Engineer: The target is the ribosome assembly RNA-binding protein YhbY from Aeromonadales, and the binder is an antibody Fv, numbered sequentially along each chain.

Target sequence: MSLNSHQRQFLKAQAHSLKPVVLLGNDGLSESVLKEIDSSIEHHELIKIRVNAGEGRKDQALEAASKVNAELISLVGRVAVLFRQNKDGSRFILPR

Starting design: VH: QVQLQESGPGLVKPSETLSLTCTVSGFSITGYDWHWVRQAPGKGLEWLGVIKSSGNTEYNTPFTSRLTISVDTSKNQFSLKLSSVTAADTAVYYCARDQGGALDHWGQGTLVTVSS VL: EIVLTQSPDFQSVTPKEKVTITCRASQSVDWFLHWYQQKPDQSPKLLIKHAFLSVSGIPSRFSGSGSGTDFTLTINSLEAEDAATYYCQQSYMYPWTFGQGTKLEIK

The two are predicted to dock like this:
């Protein structure tokens, strides 16, 4: 499954008021952090996480998305928006 | 093991409709996006279109009037129909699975020749 | 439509050397750029997704870098089996497009 640019813009707008549910610490993407991200995205489908500062922000955000089978919607500063739509009973109706 | 296999006639007459089926084995077709890509002999890859898990389709611009992609979930298959073919449509046709925009599984490809 | 231009079109290389292939997009594709290898008479095979992410089963000598408009595929210590044509592909927007391909041969 992949999102088009219109769908990504829609999800950015939906994510605007969300607060990060997972903050990455010194250990980065540990197994426990990945389990927390996976649980949160399963429940909410669209979440924010806060990545570590520095040049590796994009790499860390993309790795997190990949490891939980989610798409990285945006990265602004240290805040990454991840999306994984549930197969059944999704809360989101994506535009064309 | 996930496997994709193209099938259909290898020879199609000009002006007729090219019809291919991709059979998916090893997992369910539902919940994924499915693509058709072709390659003319000695040429590069050309994206034709996609049928999305929602049932919506997107087609490459030159094909919008001639191309139909459909899915049959009961047979775990998706299909391509390209109408009004010419010699320029001679190519190897591939079906592929989409994972986050990357085509991670491909069929073996089937050559379709358009000739009288 | 987003045009992807690869460089070089063709390269003859010696085993064990480092090989670099570039892909330039006519506009930003963020990180939605993927690399494929195609050997003669075979289907394309995904090598790298999202500019730099590794793919299971792909040798570690393959790596990717870049974002936006400029992307690079690197093969550290080329093997004879790496003789193939390489393609980049963007999934940023429809229609999806491929680069024209880069053919690698072994000297």
């Amino acid at each position: 499954m992949s999102l088009n640019s219109h769908q990504r813009q829609f999800l950015k707008a939906q994510a605007h008021s969300l607060k990060p549910v997972v903050l990455l610490g010194n250990d980065g993407l540990s197994e426990s952090v990945l389990k927390e991200i996976d649980s949160s995205i399963e429940h909410h489908e669209l979440i924010k996480i806060r990545v570590n500062a520095g040049e590796g922000r994009k790499d860390q955000a993309l790795e997190a998305a990949s490891k939980v089978n989610a798409e990285l919607i945006s990265l602004v500063g240290r805040v990454a928006v991840l999306f994984r739509q549930n197969k059944d009973g999704s809360r989101f109706i994506l535009p064309r | 093991q996930v496997q994709l296999q193209e099938s259909g006639p290898g020879l199609v007459k000009p002006s007729e409709t090219l019809s291919l089926t991709c059979t998916v084995s090893g997992f369910s077709i539902t919940g994924y996006d499915w693509h058709w890509v072709r390659q003319a002999p000695g040429k590069g890859l050309e994206w034709l279109g996609v049928i999305k898990s929602s049932g919506n389709t997107e087609y490459n611009t030159p094909f919008t009037s001639r191309l139909t992609i459909s899915v049959d979930t009961s047979k775990n298959q998706f299909s391509l129909k390209l109408s009004s073919v010419t010699a320029a449509d001679t190519a190897v046709y591939y079906c592929a699975r989409d994972q986050g925009g990357a085509l991670d599984h491909w069929g073996q490809g089937t050559l379709v020749t358009v000739s009288s | 439509e987003i045009v992807l231009t690869q460089s070089p079109d063709f390269q003859s290389v010696t085993p064990k050397e480092k090989v670099t292939i570039t892909c330039r997009a006519s506009q930003s594709v963020d990180w939605f750029l993927h690399w494929y290898q195609q050997k003669p008479d075979q289907s394309p095979k995904l090598l790298i997704k999202h500019a730099f992410l590794s793919v299971s089963g792909i040798p570690s000598r393959f790596s990717g870098s870049g974002s936006g408009t400029d992307f690079t595929l690197t093969i550290n210590s080329l093997e004879a089996e790496d003789a193939a044509t390489y393609y980049c592909q963007q999934s940023y927007m429809y229609p999806w497009t491929f680069g024209q391909g880069t053919k690698l041969e072994i000297k």

How does this design sit on the target?

Analyst: The model cannot place it with any certainty. All the structures and binding outcomes we discuss are computed predictions, and none is a measurement.

Engineer: The first trial is heavy D98->K, in CDR-H3. What happens?

Analyst: It underperforms the starting design in silico. The mutation replaces a short, negative side chain with a long, positive one, but neither version has a dependable pose, so contacts cannot explain the result.

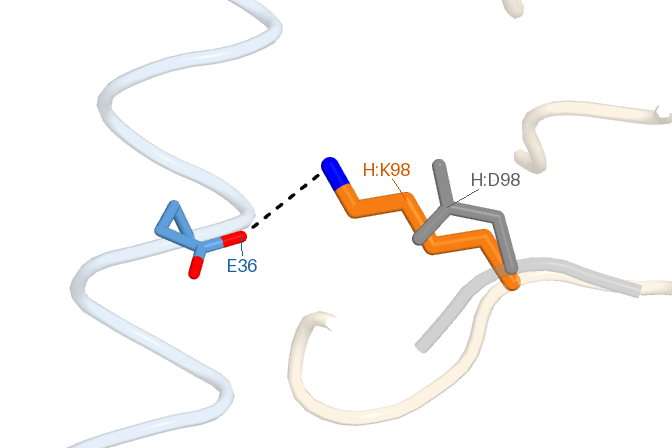
Heavy D98->K near target E36, with the old binder laid onto the new pose, the old side chain gray, the new one orange and target residues blue. In every panel, a dashed line is a polar contact in that particular model; some don't hold up in repeat predictions, and the text doesn't count them.

Engineer: What about heavy K52->G, in CDR-H2?

Analyst: That comes out behind the start in the prediction. Glycine removes a positive side chain and frees the backbone, though the placement is still too uncertain to say which matters.

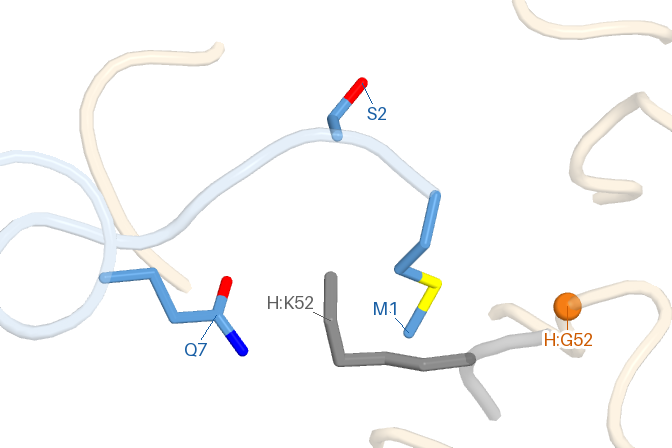
Heavy K52->G, shown with target M1, S2 and Q7.

Engineer: And heavy D98->F?

Analyst: By the model, it is less likely to bind than the start. An aromatic ring replaces the carboxylate, again with no reliable contacts to interpret. The starting design remains the current lead.

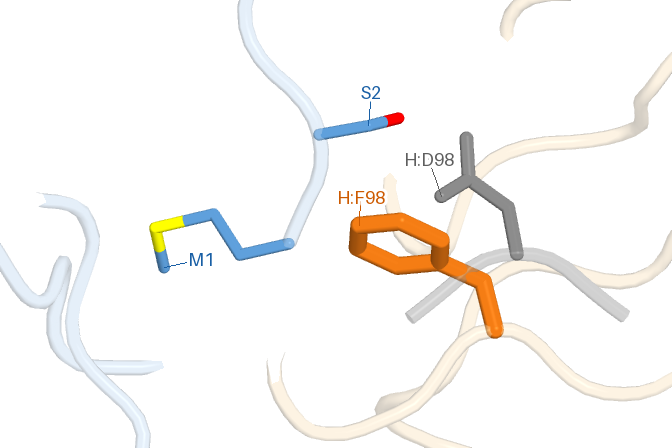
Heavy D98->F, shown with target M1 and S2.

Engineer: How does heavy G100->N, also in CDR-H3, compare?

Analyst: It outperforms the start in silico and becomes the current lead. Where the glycine version had no settled position, heavy N100 makes a backbone-to-backbone hydrogen bond with target M1. That bond needs no side chain, so asparagine may help partly by making the loop less flexible.

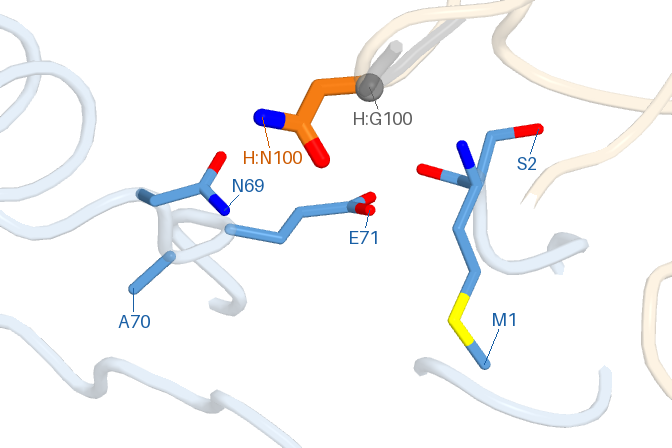
Heavy G100->N among target M1, S2, N69, A70 and E71.

Engineer: With that carried forward, what does light M93->D do in CDR-L3?

Analyst: The modelled interface improves greatly, making this the current lead. Methionine only grazed target S5 and R8, whereas aspartate hydrogen-bonds to both the backbone and side chain of S5. That serine lies at the start of a helix, where exposed backbone NH groups often suit a carboxylate.

Elsewhere, heavy N100 gains a hydrogen bond to target N69, light K49 gains one to target S66, and light L53 settles against target E63.

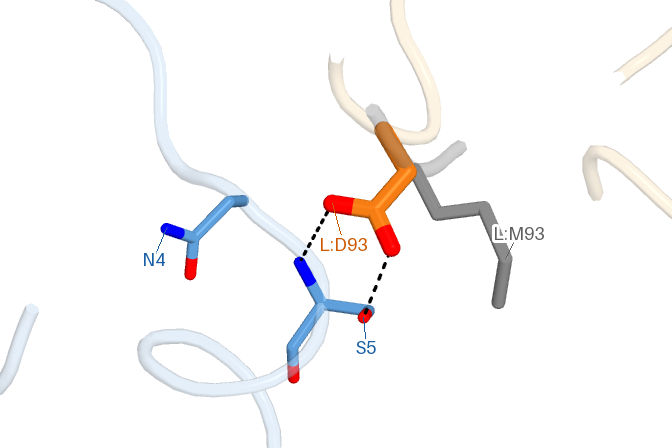
Light M93->D beside target N4 and S5.

Engineer: What does light D93->I do at that same position?

Analyst: It falls far behind the current lead in the prediction. Isoleucine, like methionine, merely brushes target S5 and R8, which suggests this site needs a hydrogen-bonding side chain. Heavy N100 also loses its bond to target N69, light W31 its bond to the target L72 backbone, and light F32 its packing against target E71.

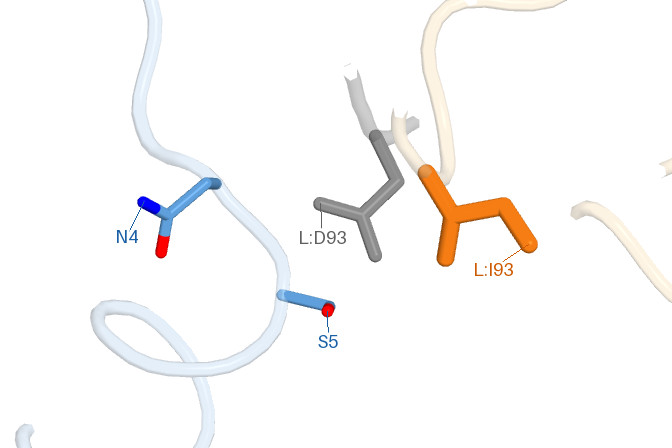
Light D93->I beside target N4 and S5.

Engineer: How does heavy K52->G fare when made on the current lead?

Analyst: It underperforms by a wide margin in silico. The lysine hydrogen-bonds to the backbone of target S2, while glycine hardly reaches target M1. Heavy V50, N56 and E58 now pack against M1, but hydrogen bonds disappear between heavy D98 and target S2, light W31 and target L72, and light K49 and target S66. The lysine probably helps position the target's N-terminus, and it stays.

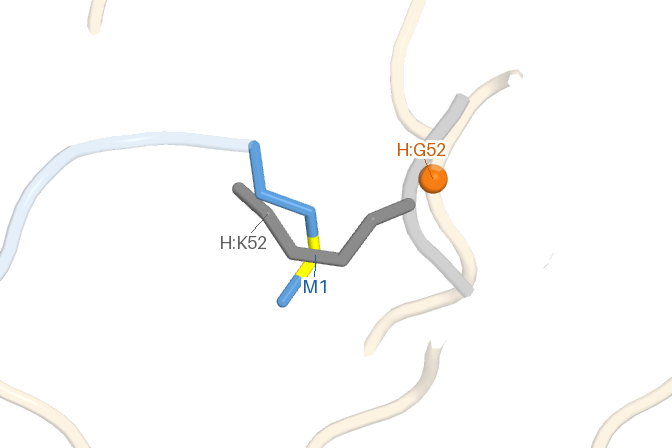
Heavy K52->G near target M1, with the old binder laid onto the new pose.

Engineer: What comes of light Y92->R, in CDR-L3?

Analyst: The model finds it far less likely to bind. Tyrosine rests against target S5 and R8, and its backbone hydrogen-bonds to R8. With arginine, the binder can no longer be placed reliably. Lost ring packing and repulsion from target R8 are plausible causes, though there is no trustworthy pose to confirm them.

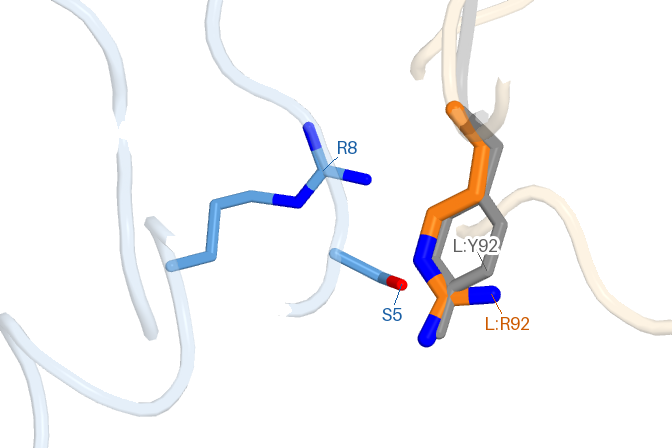
Light Y92->R near target S5 and R8, with the variant laid onto the earlier design's pose.

Engineer: And heavy D98->S?

Analyst: The modelled interface deteriorates. Aspartate hydrogen-bonds to target S2 and pairs its backbone with that of target M1, while serine scarcely meets S2. The heavy G101 backbone picks up a bond to S2, but heavy K52 loses its own. Packing is also lost between heavy D33 and target M1, and between light L53 and target E63. As lysine and phenylalanine trailed too, a short carboxylate seems to suit this position.

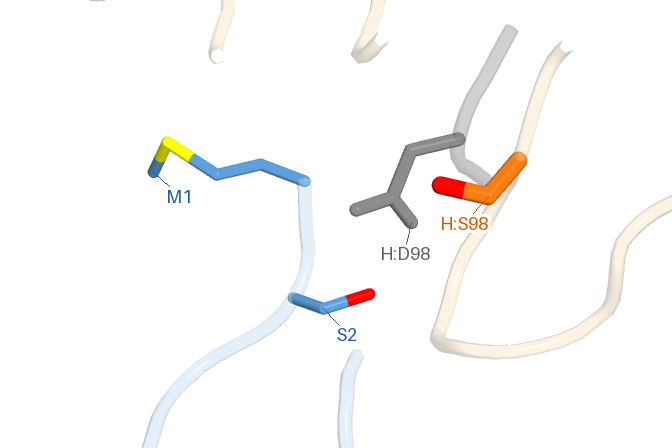
Heavy D98->S next to target M1 and S2.

Engineer: Over in CDR-L2, what is the outcome of light F52->S?

Analyst: It comes out ahead in the prediction and joins heavy N100 and light D93 in the current lead. Phenylalanine lay against target D59 and L62. Serine instead hydrogen-bonds to D59, and the backbone of light framework residue G66 gains a bond to target K58. Removing a rigid ring beside an acidic residue may let this edge fit more comfortably.

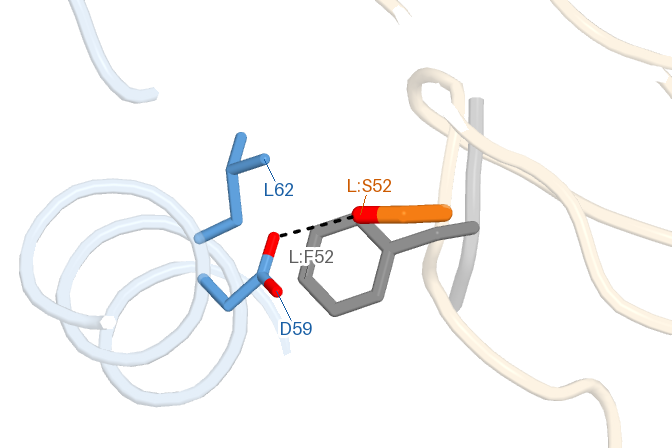
Light F52->S alongside target D59 and L62.

Engineer: From there, what about light S52->M?

Analyst: The two are about level in silico, so serine stays. Methionine trades the hydrogen bond for packing against target D59 and L62. Heavy N56 stops packing against target R96, and light K49 loses its bond to target S66. The tie suggests that bonding to D59 is optional, and that a small or flexible side chain fits better than the ring.

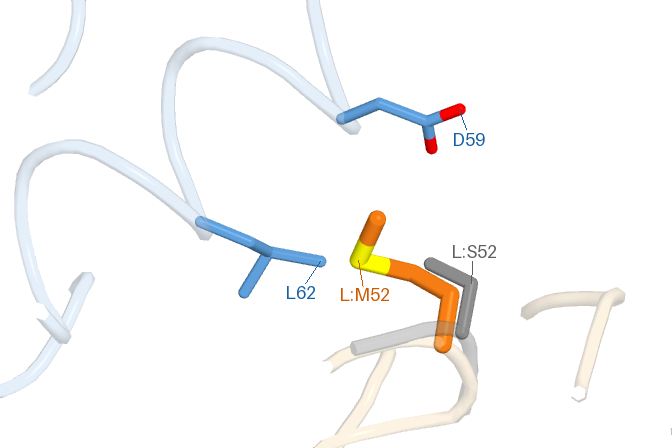
Light S52->M alongside target D59 and L62.

Engineer: How does light Y92->D turn out?

Analyst: It underperforms the current lead in silico. Aspartate keeps the backbone hydrogen bonds to target S5 and R8 and adds a salt bridge to R8. However, the tyrosine's packing against both is gone, and neighbouring light D93 loses its bond to the S5 backbone. Complementary charge apparently does not repay those losses.

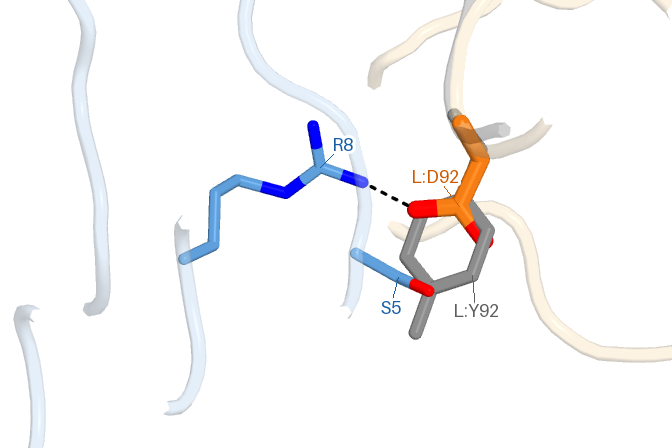
Light Y92->D with target S5 and R8.

Engineer: And light Y92->L?

Analyst: By the model, that is less likely to bind than the current lead. Leucine retains the backbone bond to target R8, but neither the bond to target S5 nor the packing. Taken with arginine and aspartate, this suggests that tyrosine's broad, flat ring fits here in a way that charge or hydrophobicity alone cannot replace.

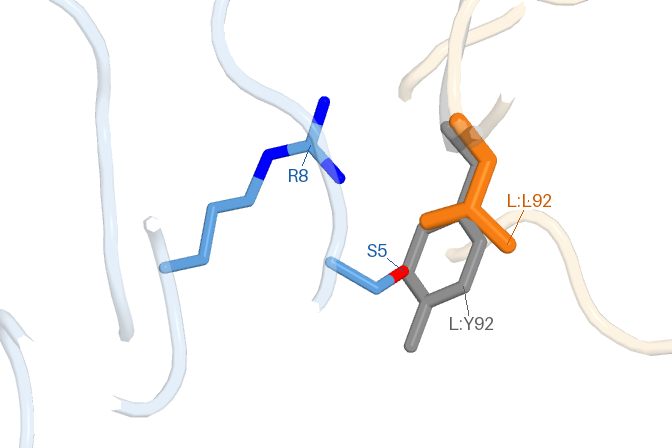
Light Y92->L with target S5 and R8.

Engineer: What does heavy G31->N do in CDR-H1?

Analyst: The prediction is essentially unchanged, and glycine is kept. It only skims target M1 and K87, whereas asparagine packs against K87. Meanwhile, light K49 loses its bond to target S66, and light D93 its bond to the target S5 backbone. The gain and losses may cancel, or each may matter little.

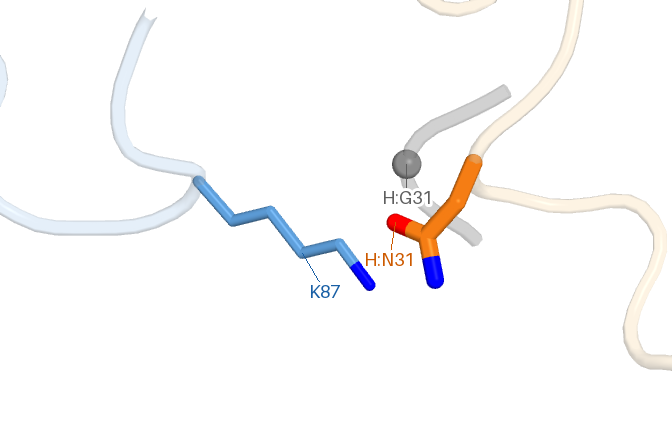
Heavy G31->N next to target K87.

Engineer: Back in CDR-H3, what about heavy N100->V?

Analyst: The modelled interface deteriorates sharply. Asparagine hydrogen-bonds to target N69 and, through its backbone, to target M1. Valine gives these up for packing against target A70 and E71, and heavy N56 loses its hydrogen bond and packing with target R96. A branched, nonpolar side chain probably suits this polar spot poorly.

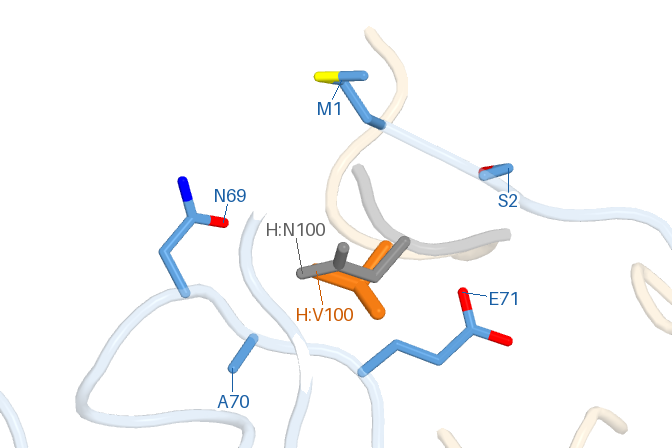
Heavy N100->V among target M1, S2, N69, A70 and E71.

Engineer: And heavy N100->R?

Analyst: It roughly ties with the current lead in silico, so asparagine stays. Like valine, arginine lacks the bond to target M1 and packs against target A70 and E71, but it also hydrogen-bonds to the target N69 backbone. Heavy G101 gains a backbone bond to target S2, while heavy N56 loses its packing with target R96 and light K49 its bond to target S66. A polar link to N69 may be what separates asparagine and arginine from valine.

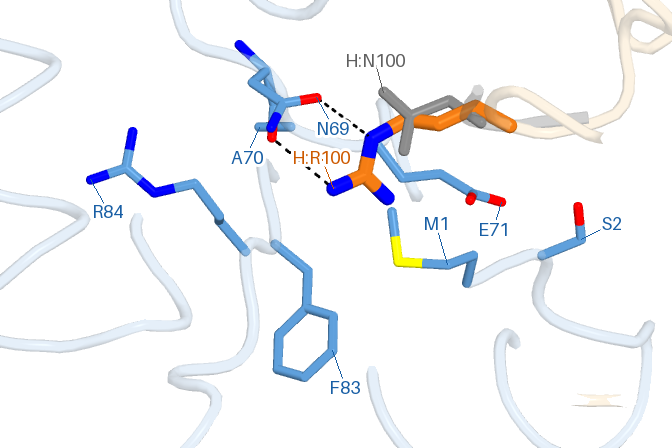
Heavy N100->R among target M1, S2, N69, A70, E71, F83 and R84.

Engineer: Which design ranks highest overall?

Analyst: The one carrying heavy G100->N + light M93->D + light F52->S. It comes out far ahead of the start in the prediction, and its interface is modelled with confidence.

Final design: VH: QVQLQESGPGLVKPSETLSLTCTVSGFSITGYDWHWVRQAPGKGLEWLGVIKSSGNTEYNTPFTSRLTISVDTSKNQFSLKLSSVTAADTAVYYCARDQNGALDHWGQGTLVTVSS VL: EIVLTQSPDFQSVTPKEKVTITCRASQSVDWFLHWYQQKPDQSPKLLIKHASLSVSGIPSRFSGSGSGTDFTLTINSLEAEDAATYYCQQSYDYPWTFGQGTKLEIK

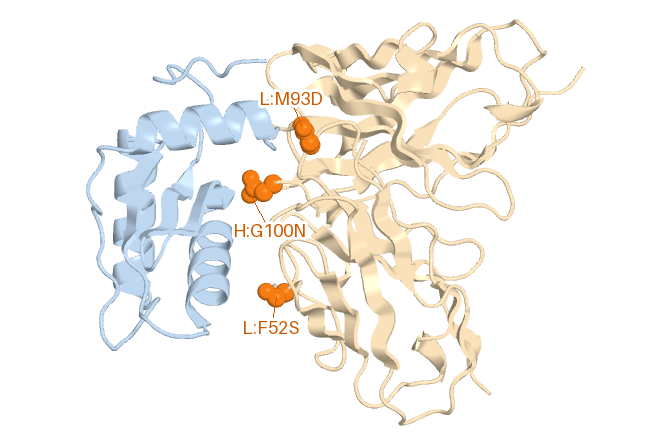
The whole final complex, with the target pale blue, the binder pale orange and the side chains that differ from the start as orange spheres.

Engineer: So what does this target want from a binder?

Analyst: The predictions favor a polar grip on the target's N-terminal M1 and S2, with lysine at heavy 52 and aspartate at heavy 98. At heavy 100, they favor asparagine or arginine, either of which can hydrogen-bond to target N69. At the helix bearing target S5 and R8, they favor tyrosine at light 92 for packing and aspartate at light 93 for hydrogen bonding.

There is more freedom at light 52, where serine and methionine do about equally well, and at heavy 31, which accepts glycine or asparagine. The modelled interface also has light W31 against target L62, L72 and S74, and light F32 against target R8 and E71, although no trial tests those positions.

The predictions argue against replacing heavy K52, heavy D98 or light Y92, and against phenylalanine at light 52, methionine or isoleucine at light 93, and glycine or valine at heavy 100. They also caution against accepting a new salt bridge or extra packing without checking which contacts it displaces.